Researcher: The target is a helix-turn-helix transcriptional regulator from Clostridia. Its site is a largely helical surface with many charged side chains, and the binder is an antibody Fv.

Target sequence: MGDRIRETRKRLNLTQEQLAESLDISVNYISEIERSLKHPSLQVFIKLIEVLDVSADYLLRDTVSTRNLYGDKVLGRKLERLTPKQRVALEALIDTYIEYLD

Starting design: VH: QVQLQQSGPGLVKPSQTLSLTCGISGDSVSTSRYEWNWLRQSPSRGLEWLGRTYVSSIILNDYAVSMKSRITINPDTSRNQFSLQLNSVTPEDTAVYYCARIVLFRGEGGPVAFDVWGRGTLVTVSS VL: QSVLTQPPSASGTPGQRVTISCSGSSSNIGALHVNWYQQVPGKPPKLLIYYNDKRPSGVSDRFSGSKSGTSASLAISGLQSEDEADYYCEAEDGRTDEDVFGGGTKLTVL

Predicted structure:
Amino acid sequence: MGDRIRETRKRLNLTQEQLAESLDISVNYISEIERSLKHPSLQVFIKLIEVLDVSADYLLRDTVSTRNLYGDKVLGRKLERLTPKQRVALEALIDTYIEYLD
Amino acid sequence: QVQLQQSGPGLVKPSQTLSLTCGISGDSVSTSRYEWNWLRQSPSRGLEWLGRTYVSSIILNDYAVSMKSRITINPDTSRNQFSLQLNSVTPEDTAVYYCARIVLFRGEGGPVAFDVWGRGTLVTVSS
Amino acid sequence: QSVLTQPPSASGTPGQRVTISCSGSSSNIGALHVNWYQQVPGKPPKLLIYYNDKRPSGVSDRFSGSKSGTSASLAISGLQSEDEADYYCEAEDGRTDEDVFGGGTKLTVL
């Protein structure tokens, strides 16, 4: 995970300092994440995906087995039936529900 | 127990390529807990970091900005070593060259110190 | 030309305490940790202090490190003749991804 974060950051020509600023975390924490000394929190990981514009799959490729990525095959098959337009609608519903829980 | 053994020529002509090799005993170049580095030391410049290689499922290299147009560092997992190539050398590249390991420490404060060094190789670039 | 600034020399007599300073910037010492190395003539550098103030196994507790702002300090208490060496500070730079060193301090024990 950390090595793929560092690879992607460097490909985007971002410094450790710039990435840390975008994530509102310390430069030292970025250094530790990239060297696999610490795992990012879920909140930081989500921000990493957004800032680096990469999939969670790419960052987790060597961390998570393929078997764990298919944890709920029933839900996964239901999601595959959706058109792109239906997927956008479902994402909006999920976002509304998450806001309600706050 | 971990030892770094440097090899390579001590004399290189200007405009040629400097090539050095660092053999690793007691550890693996592909171990994700370490970064493998080249440095040099001269009276006029002191200690300078040149670059590093990190070997996992991917290979990550970092190079000093001043060097990145001329430098290549290659890991060799089959021989358990890593090499330095520095192109287009001048007499200003005359120095003692070191390979060194950065160890990653777990826990609060993390890492990153050069804990094992090779003996050094004096490379003279003579015109 | 070193990125980190150290005094070129320091001296003391046996039993005294000596400090060696290392000055950097917000992108290196200000953001990331500092390491210290001892180099005896004719030998490669040896790790002395890591992560600002920690000692590796086998390093005397007479050596201590500290960091404040963009500066770091190495202190040697109970100075001994064996402490005569060159001392280097080092840090990573969060702006360049490089490791940067001080110019070194030659410590003389009188």

Modeller: Every structure and binding effect here is computed, not measured, however believable it looks. H: and L: mark the binder's heavy and light chains, and residues without a prefix are the target's. Numbering is sequential along each chain.

Researcher: The first step is H:Tyr54Phe/L:Ser27Lys. The tyrosine, in CDR-H2, grazes Asp3, and the serine, in CDR-L1, grazes Glu17. What does the pair do to affinity?

Modeller: It sharply lowers predicted affinity, and no reliable bound arrangement emerges. Losing the tyrosine hydroxyl or adding a long, positive side chain could be responsible, but such faint contacts don't settle it. The starting design remains the reference, the best so far.

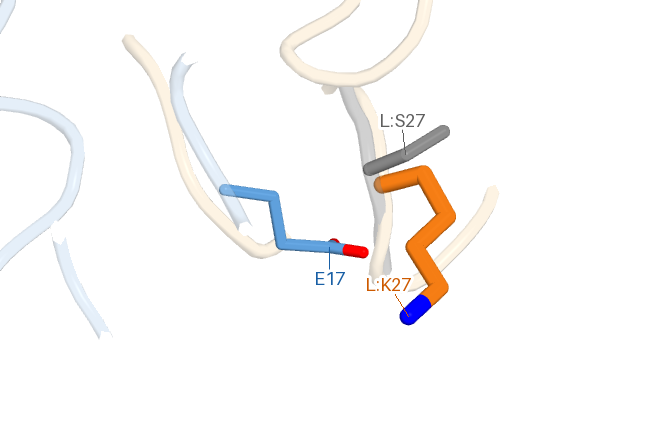
L:Ser27Lys near Glu17, overlaid on the earlier pose, with the old side chain gray, the new one orange and target residues blue. The close-ups each come from a single predicted structure, whose polar contacts are dashed; the discussion ignores those that don't recur across predictions.

Researcher: L:His33, in CDR-L1, only brushes Asn28. Is L:His33Thr a gain, a loss or a wash?

Modeller: A predicted gain, so it enters the reference. Threonine brushes Asn28 just as lightly, leaving the improvement unexplained by contacts.

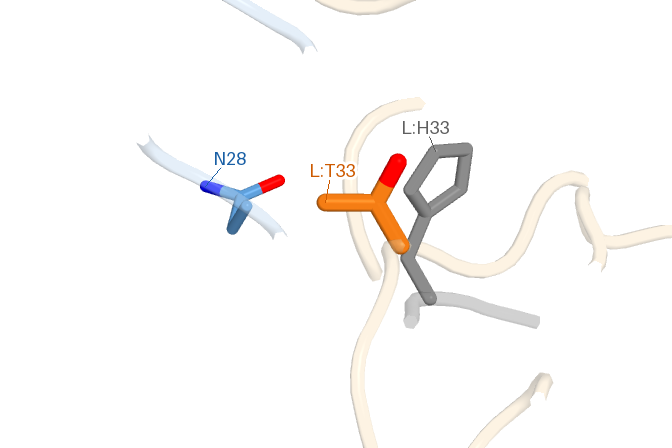
L:His33Thr beside Asn28.

Researcher: L:Gly94, in CDR-L3, hydrogen-bonds through its backbone to the backbone of Gln16 and Glu17. Is L:Gly94Asp good or bad for binding?

Modeller: Very bad in the prediction, and it is dropped. The binder can't be placed with confidence. Backbones this close probably leave little room for a side chain, especially an acidic one near Glu17.

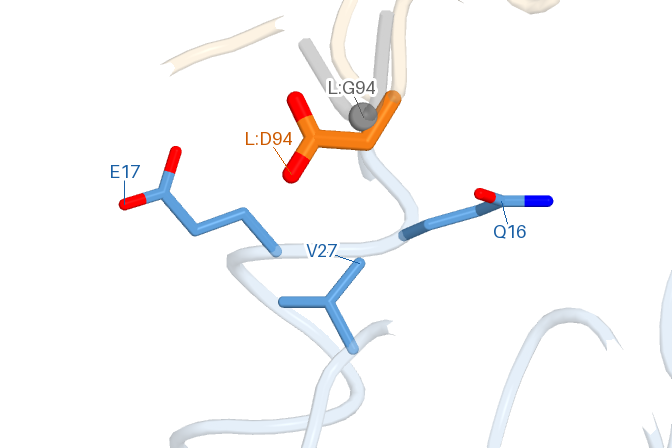
L:Gly94Asp with Gln16, Glu17 and Val27.

Researcher: In CDR-H2, H:Ser56 hydrogen-bonds to Asp3, and H:Ser57 to the target's Asp62. Briefly, how does H:Ser56Asn/H:Ser57Lys change binding?

Modeller: It badly erodes modelled binding, so the serines stay. The asparagine hardly reaches Asp3, the lysine lies against Asp62, and neither keeps the hydrogen bond. Short hydroxyl side chains seem to fit these carboxylates better, though the two mutations' effects can't be separated.

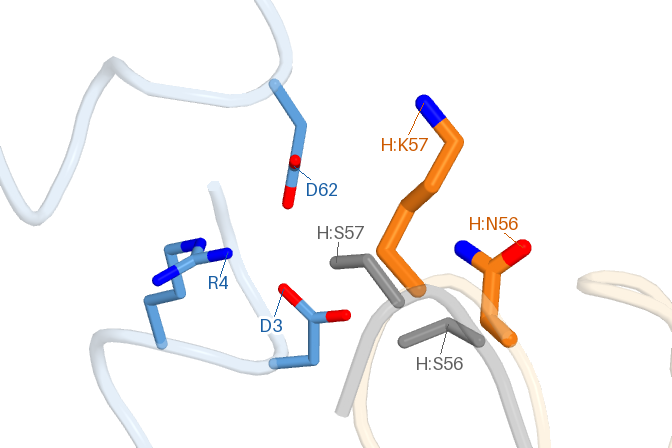
H:Ser56Asn/H:Ser57Lys with Asp3, Arg4 and the target's Asp62.

Researcher: L:Glu92, in CDR-L3, forms a salt bridge with Arg35. Would L:Glu92Leu strengthen the grip?

Modeller: No, the expected grip is far weaker, with no trustworthy placement on the target. Leucine can't balance the arginine's charge, which probably matters all the more with the positive H:Arg52 close by. Glutamate stays.

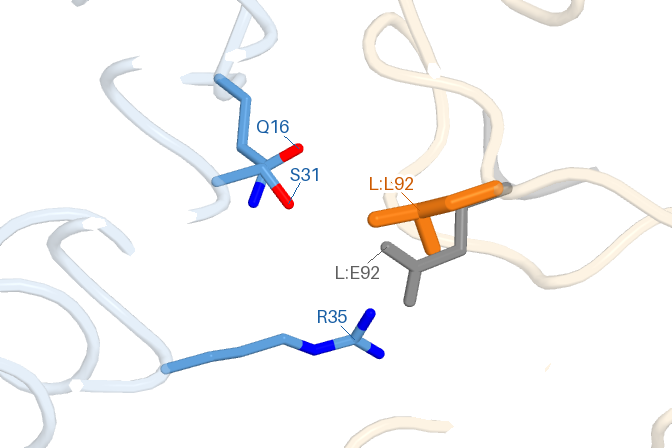
L:Glu92Leu with Gln16, Ser31 and Arg35.

Researcher: H:Phe105, in CDR-H3, skims Leu37, while L:Asp97, in CDR-L3, makes a salt bridge with Arg9. Is H:Phe105Leu/L:Asp97Leu predicted to strengthen or weaken binding?

Modeller: To weaken it greatly, and neither mutation is kept. The complex is too uncertain to read contacts from. Removing Arg9's charge partner is the likelier cause, but this step doesn't isolate it.

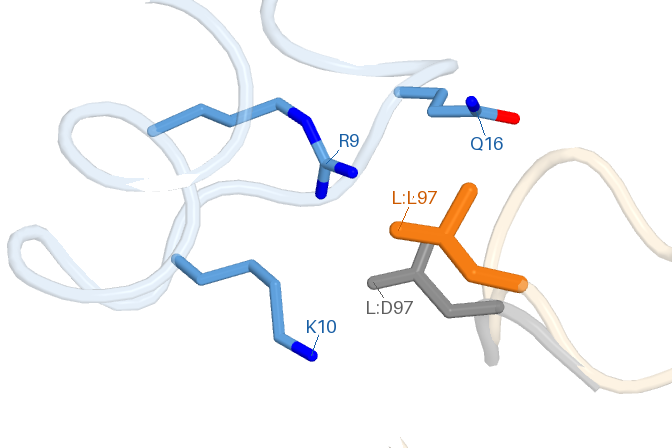
L:Asp97Leu overlaid on the earlier pose, with Arg9, Lys10 and Gln16.

Researcher: L:Ala31, in CDR-L1, rests against Val27. What does L:Ala31Tyr do to affinity?

Modeller: Computed affinity falls steeply, and the binder finds no convincing position. A methyl group suits close contact with valine, whereas a tyrosine ring may be too bulky. The reference keeps alanine.

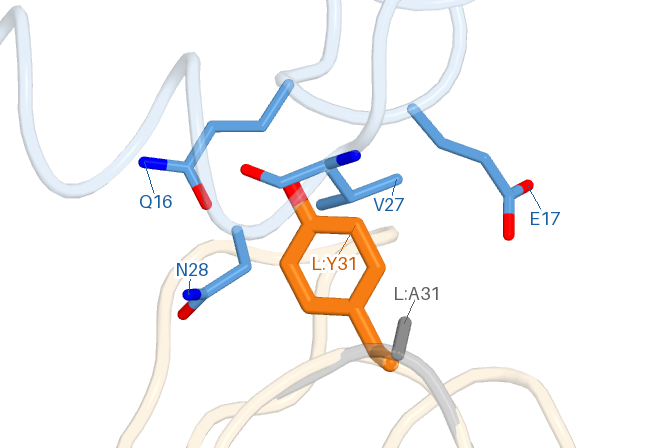
L:Ala31Tyr overlaid on the earlier pose, with Gln16, Glu17, Val27 and Asn28.

Researcher: H:Leu60, in CDR-H2, lies across Asp3, Arg6 and Glu7 on a target helix. H:Leu60Pro: gain, loss or wash?

Modeller: A large predicted loss, so it is discarded. Proline merely grazes Lys10. H:Tyr54 gains a hydrogen bond to Arg6, and H:Ile59 settles against Asp3 and Arg6, but the hydrogen bonds from H:Ser56 to Asp3, H:Ser57 to Asp62 and the H:Asn61 backbone to Lys10 disappear. Losing leucine's packing while constraining the backbone apparently shifts how the whole loop sits.

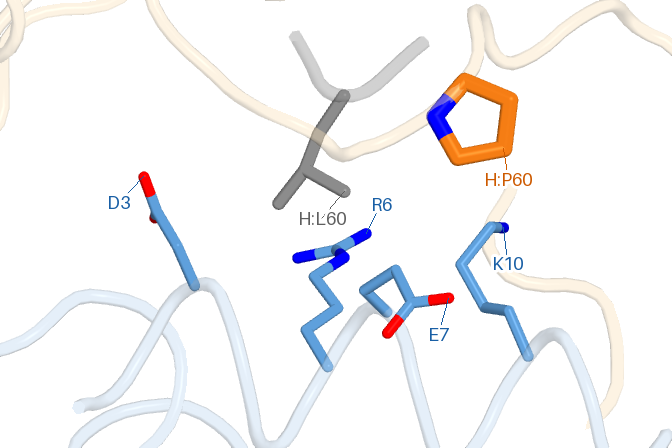
H:Leu60Pro with Asp3, Arg6, Glu7 and Lys10.

Researcher: H:Pro111, in CDR-H3, has no consistent contact with the target. Good or bad for binding: H:Pro111Ala?

Modeller: Good, by prediction, and it joins L:His33Thr in the reference. Alanine just reaches Leu37, which seems too little to explain the gain. Removing the proline ring may let the loop settle more comfortably.

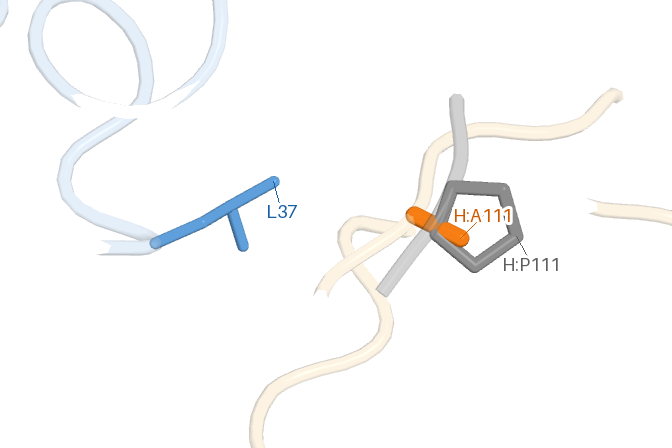
H:Pro111Ala near Leu37.

Researcher: H:Ile58, in CDR-H2, nestles against Asp3, Arg4 and Glu7. How does H:Ile58Gly change binding?

Modeller: It severely erodes predicted binding and leaves the bound geometry uncertain. Glycine offers nothing to cover the carbon portions of those charged residues, and it may also loosen the loop. Isoleucine stays.

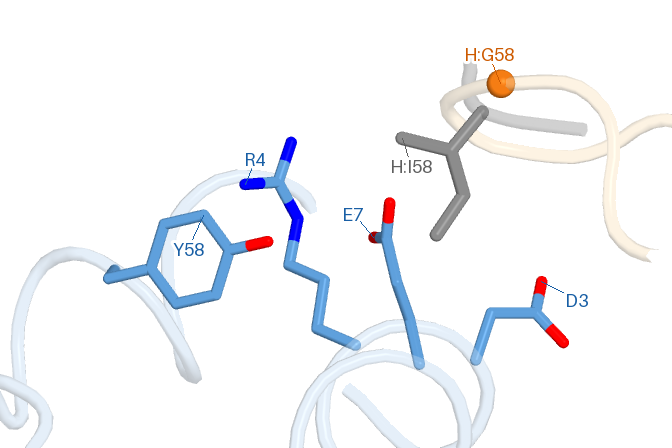
H:Ile58Gly with Asp3, Arg4, Glu7 and the target's Tyr58.

Researcher: Would H:Leu60Glu, replacing the leucine that lies on Asp3, Arg6 and Glu7, strengthen the grip?

Modeller: No, the modelled grip is much weaker, without a dependable pose, and the reference is unchanged. Glutamate might pair with Arg6, but it would sit beside the acidic Asp3 and Glu7. Together with the proline result, this suggests that leucine's nonpolar packing matters here.

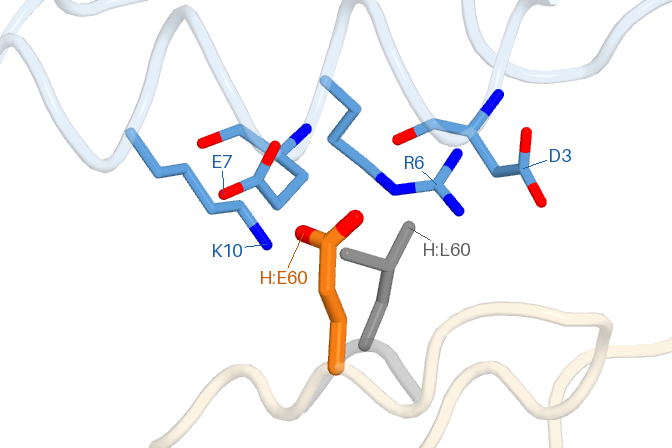
H:Leu60Glu with Asp3, Arg6, Glu7 and Lys10.

Researcher: L:Glu92Phe puts an aromatic ring in place of the glutamate paired with Arg35. Is it predicted to strengthen or weaken binding?

Modeller: To weaken it markedly, so it is set aside. The ring leans on Gln16, and the salt bridge is gone. As with leucine, nonpolar surface appears to be a poor substitute for the negative charge.

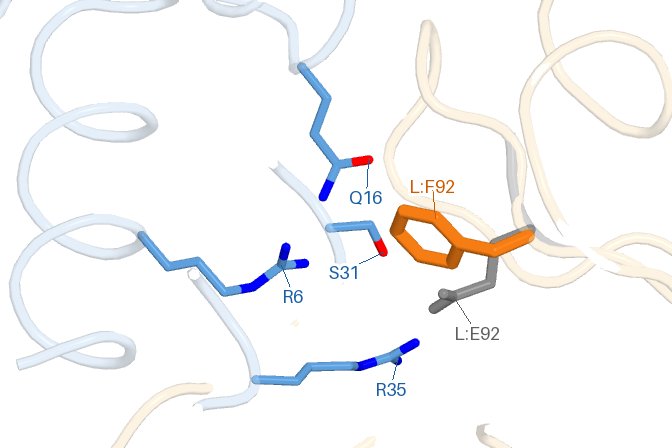
L:Glu92Phe with Arg6, Gln16, Ser31 and Arg35.

Researcher: L:Leu32, in CDR-L1, sits against Val27 and Asn28. What does L:Leu32Ala do to affinity?

Modeller: It greatly lowers expected affinity, and leucine stays. Alanine loses Val27 and only skims Asn28. New hydrogen bonds link the backbones of L:Ala31 and Asn28, and join L:Glu92 to Ser31, but they don't seem to repay the lost hydrophobic contact.

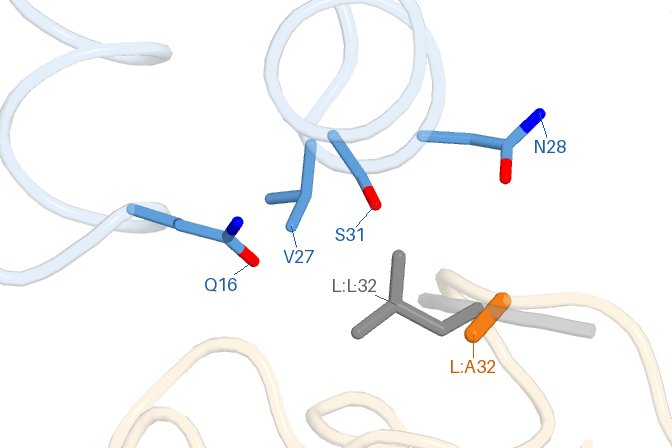
L:Leu32Ala with Gln16, Val27, Asn28 and Ser31.

Researcher: H:Arg106, in CDR-H3, makes glancing contact with Leu37. Is H:Arg106Gly a gain, a loss or a wash?

Modeller: A wash in the prediction, so the reference keeps arginine. Glycine makes similarly faint contact with Leu37, suggesting that the long side chain adds little in this design.

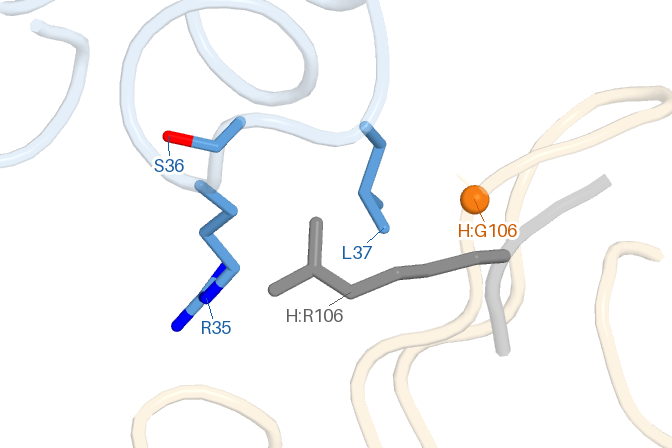
H:Arg106Gly with Arg35, Ser36 and Leu37.

Researcher: In the same loop, H:Phe105 lightly touches Leu37, and H:Gly110 brushes Glu32 and Leu37. Good or bad for binding: H:Phe105Leu/H:Gly110Asn?

Modeller: Good, as computed, and both enter the reference. H:Leu105 still only grazes Leu37. H:Asn110 hydrogen-bonds to Glu32 and fits against both Glu32 and Leu37, while H:Arg106 now rests on Leu37. An amide donating a hydrogen bond to a carboxylate is a plausible source of the gain, though neither mutation is tested alone. Leucine being tolerated here also points toward L:Asp97Leu as the trouble in the earlier pair.

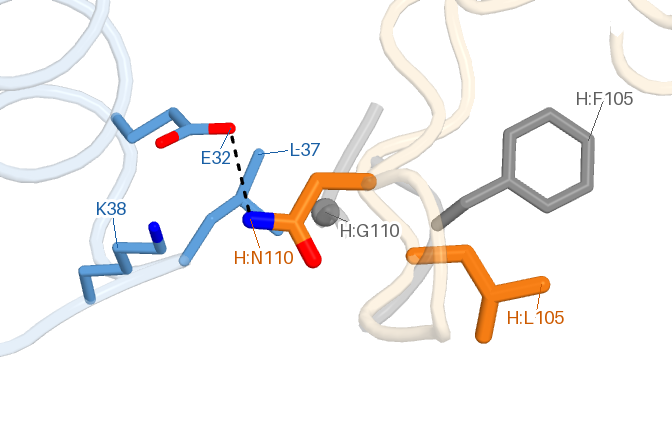
H:Phe105Leu/H:Gly110Asn with Glu32, Leu37 and Lys38.

Researcher: Which design comes out best overall?

Modeller: The one carrying L:His33Thr/H:Phe105Leu/H:Gly110Asn/H:Pro111Ala. Its predicted binding is far better than the starting design's, and its interface is modelled with confidence.

Final design: VH: QVQLQQSGPGLVKPSQTLSLTCGISGDSVSTSRYEWNWLRQSPSRGLEWLGRTYVSSIILNDYAVSMKSRITINPDTSRNQFSLQLNSVTPEDTAVYYCARIVLLRGEGNAVAFDVWGRGTLVTVSS VL: QSVLTQPPSASGTPGQRVTISCSGSSSNIGALTVNWYQQVPGKPPKLLIYYNDKRPSGVSDRFSGSKSGTSASLAISGLQSEDEADYYCEAEDGRTDEDVFGGGTKLTVL

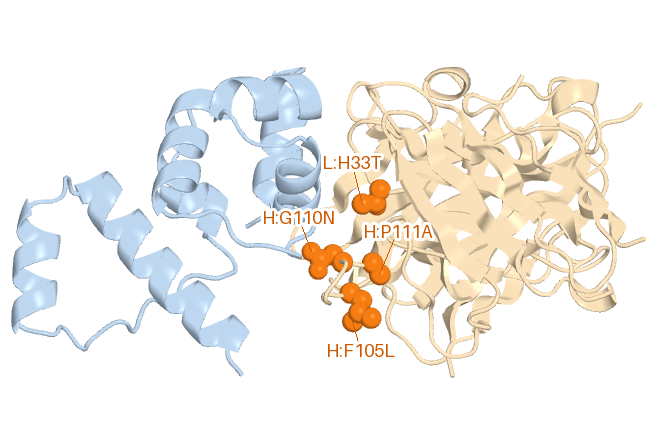
The whole final complex, with the target pale blue, the binder pale orange and side chains that differ from the start as orange spheres.

Researcher: What does this target want from a binder?

Modeller: The predictions favor acidic partners for its basic residues: H:Glu35 and L:Glu92 for Arg35, L:Asp97 for Arg9, and H:Asp62 for Lys10. Of these, only L:Glu92 is tested alone. They also favor aliphatic packing, with H:Ile58 and H:Leu60 along the helix bearing Asp3 and Glu7, and L:Leu32 and the small L:Ala31 at Val27. H:Leu104 and H:Val112, both untested, lie against Arg35.

For hydrogen bonding, they favor the short hydroxyls of H:Ser56 and H:Ser57, and L:Gly94 where the backbones meet. Room for improvement appears at lightly engaged positions: L:Thr33, H:Ala111, and the amide of H:Asn110 facing Glu32, together with H:Leu105.

They argue against swapping salt bridges for nonpolar groups, crowding L:Ala31 or L:Gly94, trimming H:Ile58 or L:Leu32, and replacing H:Leu60 with proline or an acidic side chain.